Engineer: The target is the sulfurtransferase TusD from Gammaproteobacteria: MRFAIVVTGPAYGTQQASSAFQFAQALIAEGHELSSVFFYREGVYNANQLTSPASDEFDLVRGWQQLNAQHGVALNICVAAALRRGIVDETEAGRLGLASSNLQSGFTLSGLGALAEASLTCDRVVQF

The starting design is a 63-residue minibinder: SARIFELLARIDDSLENPGPSPAAAVRRAQRDFEEFVQVARDQGLSDRLSVVIAFIRDLIRQN

Where do they meet?

Analyst: The binder's first and third helices cover a largely hydrophobic patch around the target's Leu112, Leu115, Ala116 and Leu120. The third also reaches the target's Phe38, Tyr40 and Arg41. All structures and binding outcomes here are computational estimates, not measurements.

Engineer: What happens with valine in place of Asp12, in the binder's first helix?

Analyst: The modelled interface deteriorates sharply. Asp12 rests against the target's Gly111 and Leu112 and hydrogen-bonds to the Leu112 backbone. Valine still touches Leu112, but its side chain cannot accept that bond, which probably anchors the helix.

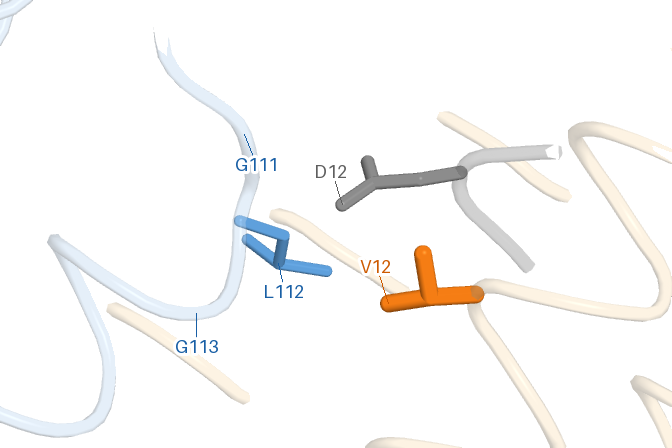
Valine (orange) in place of Asp12 (gray), with the target's Gly111, Leu112 and Gly113 in blue. Dashes in these pictures mark polar contacts in a single prediction; the text follows the consensus of the predictions, so the two can differ.

Engineer: And phenylalanine in place of Asp12?

Analyst: Predicted binding is greatly reduced. This mutant has no reliable pose, so its contacts cannot be read, though phenylalanine also lacks a hydrogen-bond acceptor. Asp12 stays.

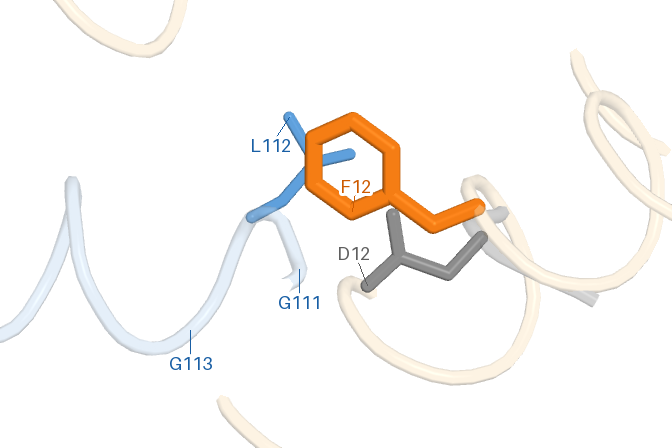
Phenylalanine in place of Asp12, overlaid on the earlier pose beside the target's Gly111, Leu112 and Gly113.

Engineer: What about threonine in place of Ser46, in the loop before the third helix?

Analyst: Predicted binding is essentially unchanged. Neither residue makes lasting contact with the target, and the starting design remains the running best.

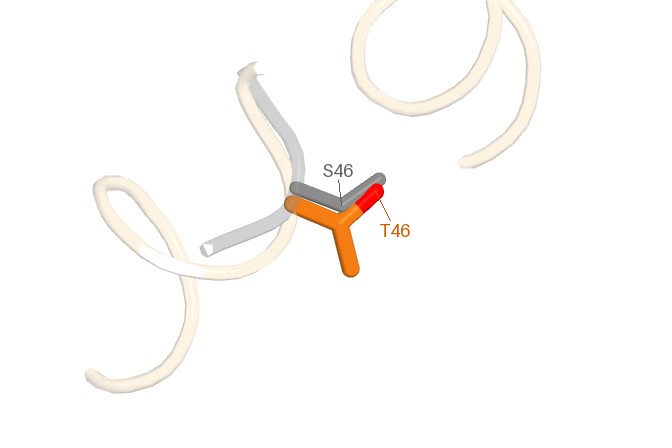
Threonine in place of Ser46, with no target residue near enough to show.

Engineer: How does valine in place of Glu16, in the first helix, fare?

Analyst: The modelled interface improves. Glutamate touches the target's Val79 but puts a negative charge near its Glu92. Valine keeps the Val79 contact and adds the target's Ala80, while binder Asn17 gains a hydrogen bond to target Arg95. Less repulsion and better nonpolar packing probably both help. This mutant becomes the running best.

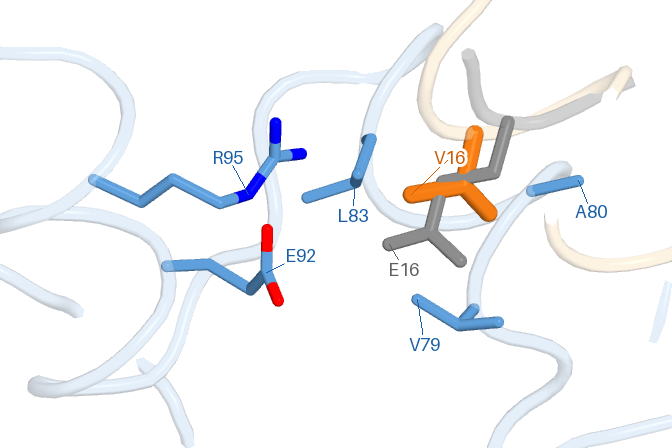
Valine in place of Glu16, near the target's Val79, Ala80, Glu92 and Arg95.

Engineer: And leucine in place of Val51, in the third helix?

Analyst: The modelled interaction gets stronger, so the mutation is kept. In the running best, Val51 has no consistent target contact, whereas the longer leucine grazes the target's Val6, Leu115, Val125 and Gln127. Binder Arg48 gains a hydrogen bond to the target's Ser119 backbone, and binder Leu59 picks up the target's Arg84 and Leu112. Leucine's own light contacts may explain little of the gain.

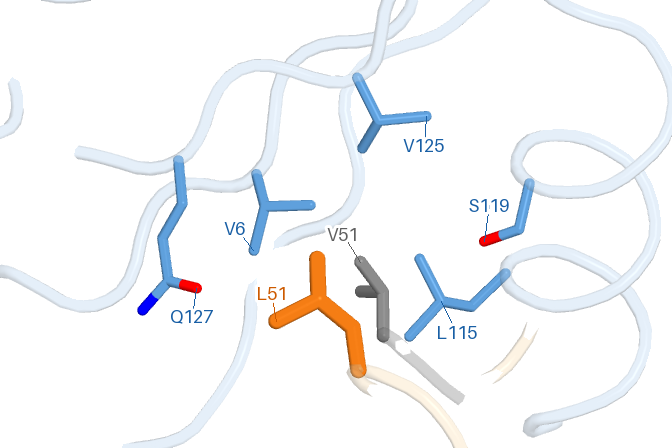
Leucine in place of Val51, near the target's Val6, Leu115, Val125 and Gln127.

Engineer: What about leucine in place of Ile11 together with alanine in place of Leu15, both in the first helix?

Analyst: The pair is predicted to be tolerated, without benefit, and is not kept. Position 11 loses a faint contact with the target's Leu112, while Ala15 brushes the target's Ala80 and Arg84 as leucine does. Both positions seem peripheral, though their separate effects are unknown.

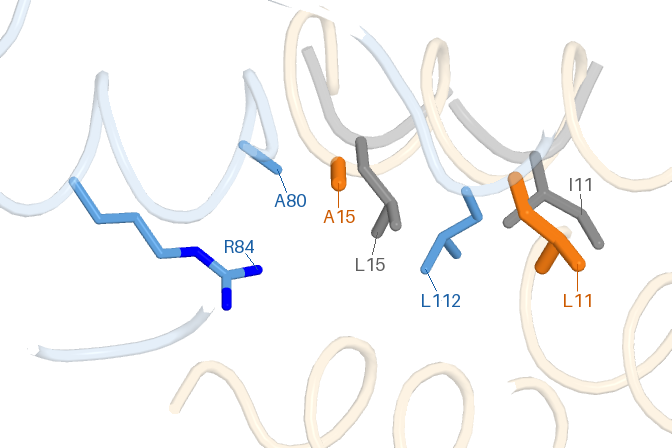
Leucine in place of Ile11 and alanine in place of Leu15, with the target's Ala80, Arg84 and Leu112.

Engineer: What does lysine in place of Asn17 do, in the loop after that helix?

Analyst: Predicted binding stays about level. Asparagine only skims the target's Arg95 in the running best. Lysine lies against it but brings like charges together, so the effects may cancel. Asn17 stays.

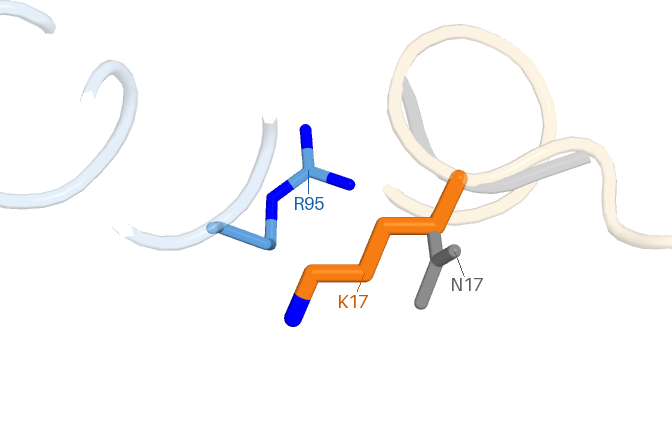
Lysine in place of Asn17, beside the target's Arg95.

Engineer: And tryptophan in place of Leu59, in the third helix?

Analyst: The modelled interaction gets weaker. Leucine fits among the target's Tyr40, Ala80 and Leu112, and its backbone hydrogen-bonds to target Arg84. Tryptophan retains only Ala80, and binder Asp58 stops packing against Tyr40. The double ring is probably too bulky here.

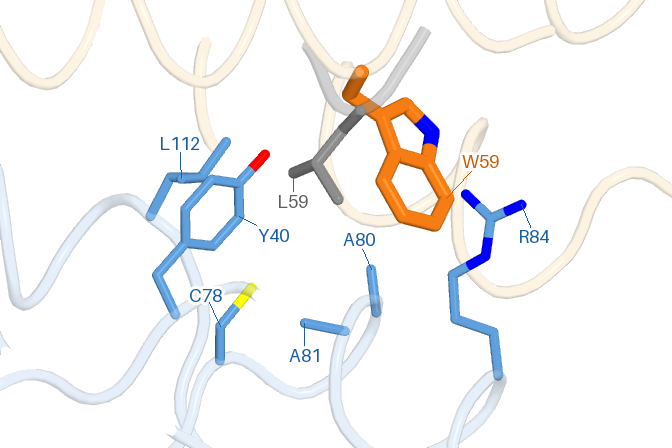
Tryptophan in place of Leu59, among the target's Tyr40, Ala80, Arg84 and Leu112.

Engineer: How about phenylalanine in place of Leu59?

Analyst: That too is predicted to be damaging. The ring touches the target's Tyr40, Ala80, Ala81 and Arg84, but leucine's Leu112 contact and backbone bond are gone. Binder Asp58 also loses both its hydrogen bond and its packing with Tyr40. Both aromatics seem to disturb that neighbour, and Leu59 stays.

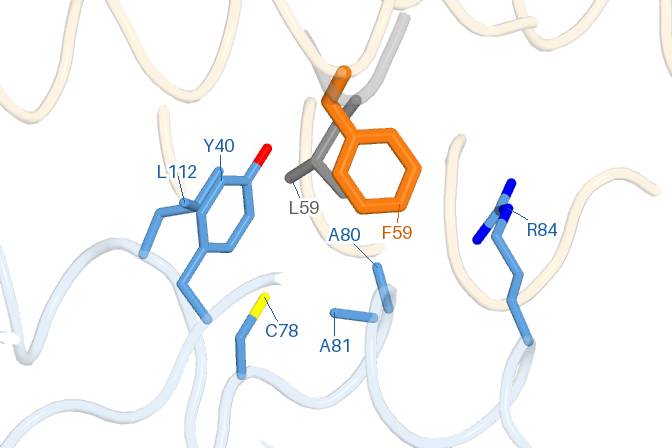
Phenylalanine in place of Leu59, among the target's Tyr40, Ala80, Ala81, Arg84 and Leu112.

Engineer: What comes of leucine in place of Arg48, early in the third helix?

Analyst: The modelled interface holds steady. Arginine hydrogen-bonds to the target's backbone at Ser119 and Leu120 and leans on Leu120. Leucine keeps only the packing, which suggests these bonds add little net benefit. The mutation is not carried forward.

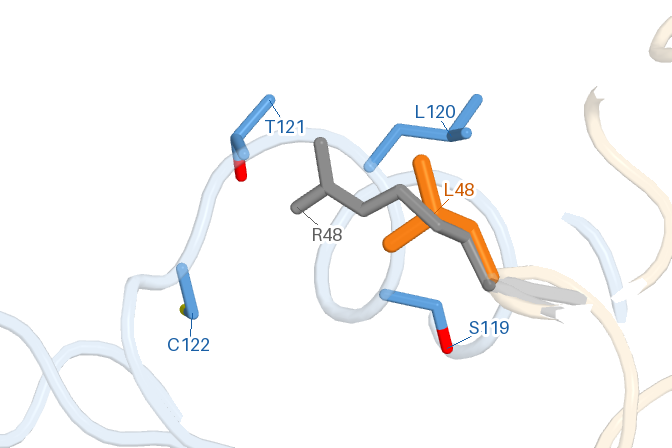
Leucine in place of Arg48, by the target's Ser119, Leu120, Thr121 and Cys122.

Engineer: And proline in place of Ile11?

Analyst: Predicted binding falls steeply, so Ile11 stays. Isoleucine only grazes the target's Leu112, and the mutant cannot be placed with confidence. Proline lacks the backbone amide hydrogen a helix relies on, so it probably distorts the first helix right beside Asp12.

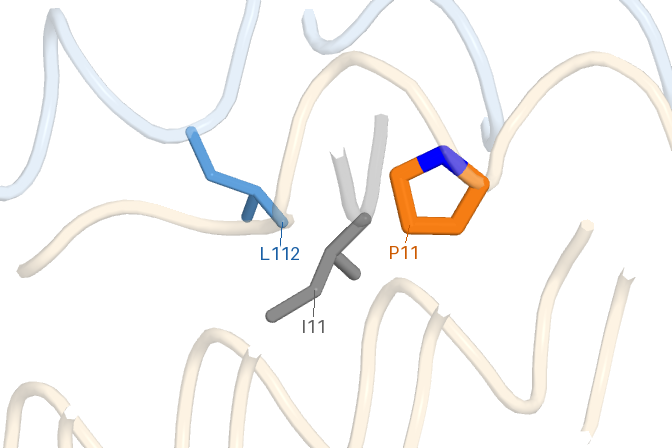
Proline in place of Ile11, overlaid on the earlier pose near the target's Leu112.

Engineer: What about valine in place of Leu45, in the loop, with alanine in place of Ile56, in the third helix?

Analyst: Together they are predicted to be advantageous, and both join the running best. Valine preserves leucine's contact with the target's Leu120, while alanine only brushes the target's Leu112, where isoleucine packs. Binder Leu59 gains the target's Cys78 and Ala81. Smaller side chains may let the helix settle differently, but neither mutation can be credited alone.

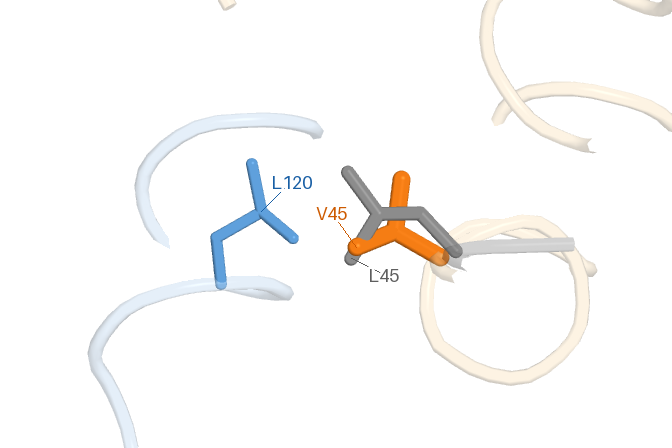
Valine in place of Leu45, beside the target's Leu120.

Engineer: Then what does tyrosine in place of Ala56 do?

Analyst: The modelled interface deteriorates. Tyrosine makes fuller contact with the target's Leu112 than alanine, but binder Leu8 loses its hold on that residue, and binder Asp12 loses its hydrogen bond and its contact with target Gly111. The ring seems to crowd out the first helix. Ala56 stays.

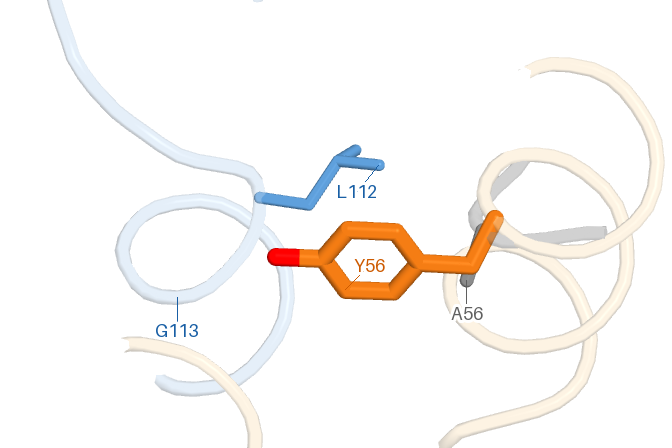
Tyrosine in place of Ala56, by the target's Leu112 and Gly113.

Engineer: And valine in place of Leu51, restoring the starting residue?

Analyst: Predicted binding is about the same. Valine still skims the target's Leu115 and Gln127, but no longer Val6 or Val125. Leu51 stays, although its earlier advantage does not show in this background, and the contacts do not say why.

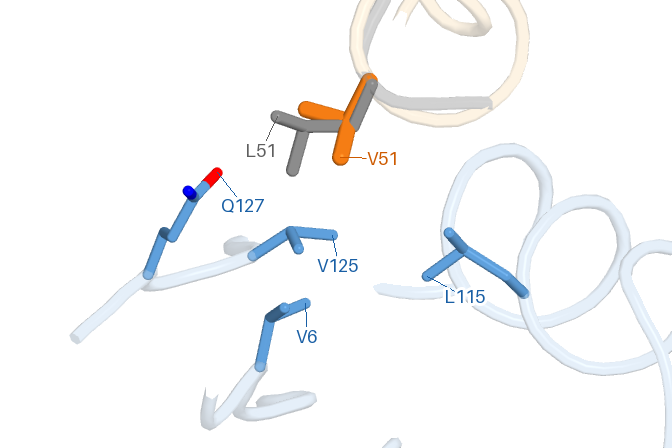
Valine in place of Leu51, near the target's Val6, Leu115, Val125 and Gln127.

Engineer: How about tryptophan in place of Phe55 with alanine in place of Asp58, both in the third helix?

Analyst: Predicted binding is reduced, and neither is kept. Tryptophan retains phenylalanine's contacts with the target's Val6, Phe38, Tyr40 and Leu115 and adds Leu112. Alanine gives up aspartate's salt bridge to target Arg41 and hydrogen bond to Tyr40. Those losses are a plausible cause, but binder Leu59 also loses contacts, and the larger ring could share the blame.

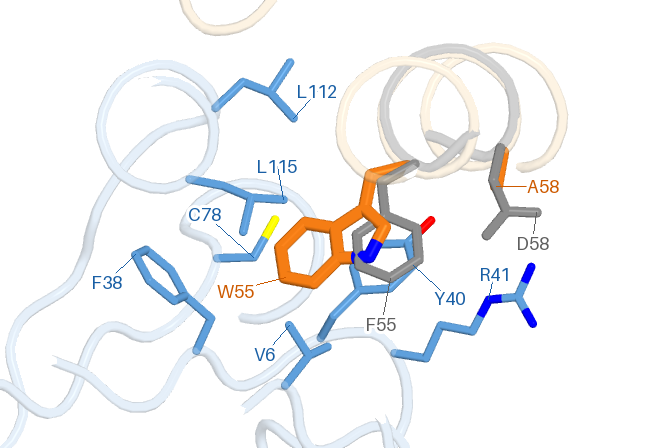
Tryptophan in place of Phe55 and alanine in place of Asp58, with the target's Phe38, Tyr40, Arg41 and Leu115.

Engineer: What happens with alanine in place of Leu51?

Analyst: It is predicted to be tolerated, with no gain, so Leu51 stays. Of leucine's light contacts, alanine retains the target's Leu115 and Gln127, suggesting that size matters little here in this background.

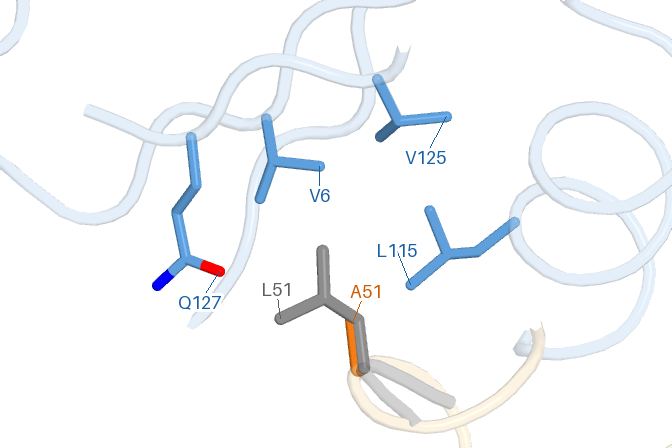
Alanine in place of Leu51, near the target's Val6, Leu115, Val125 and Gln127.

Engineer: Which design comes out best overall?

Analyst: The one with valine in place of Glu16, valine in place of Leu45, leucine in place of Val51 and alanine in place of Ile56. Its predicted binding is greatly improved over the start, and its interface is modelled with confidence.

Its sequence is: SARIFELLARIDDSLVNPGPSPAAAVRRAQRDFEEFVQVARDQGVSDRLSLVIAFARDLIRQN

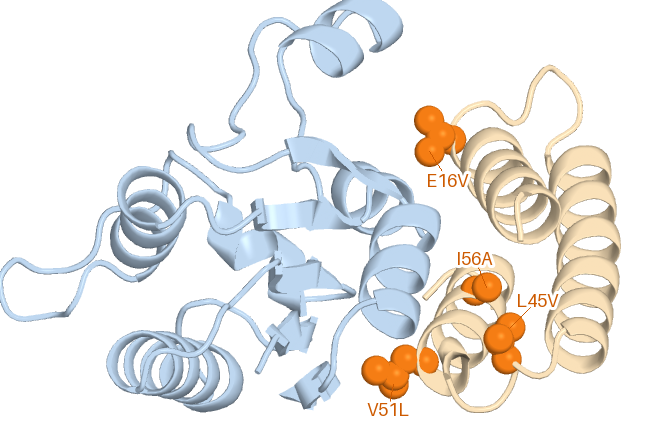
The whole final complex, with the target pale blue, the binder pale orange and side chains that differ from the start as orange spheres.

Engineer: So what does this target want from a binder?

Analyst: The predictions favor a hydrophobic face with well-placed polar anchors. The binder's Phe5, Leu8, Val45, Leu49 and Val52 cover the target helix from Leu112 to Leu120, and the ring of binder Phe55 lies against the target's Phe38 and Tyr40, though these roles rest mainly on modelled contacts.

For anchors, they favor aspartate at binder position 12, bonded to the target's Leu112 backbone, and, less certainly, aspartate at 58, facing its Tyr40 and Arg41. They also favor a small nonpolar residue at binder position 16, leucine at 59, and alanine at 56 paired with valine at 45. Binder positions 17, 46, 48 and, in the final background, 51 appear more forgiving.

The changes to avoid, by these predictions, are hydrophobic replacements for Asp12, proline within the first helix, negative charge near the target's Glu92, and aromatic bulk at binder positions 56 or 59, where a large side chain can cost its neighbours their contacts.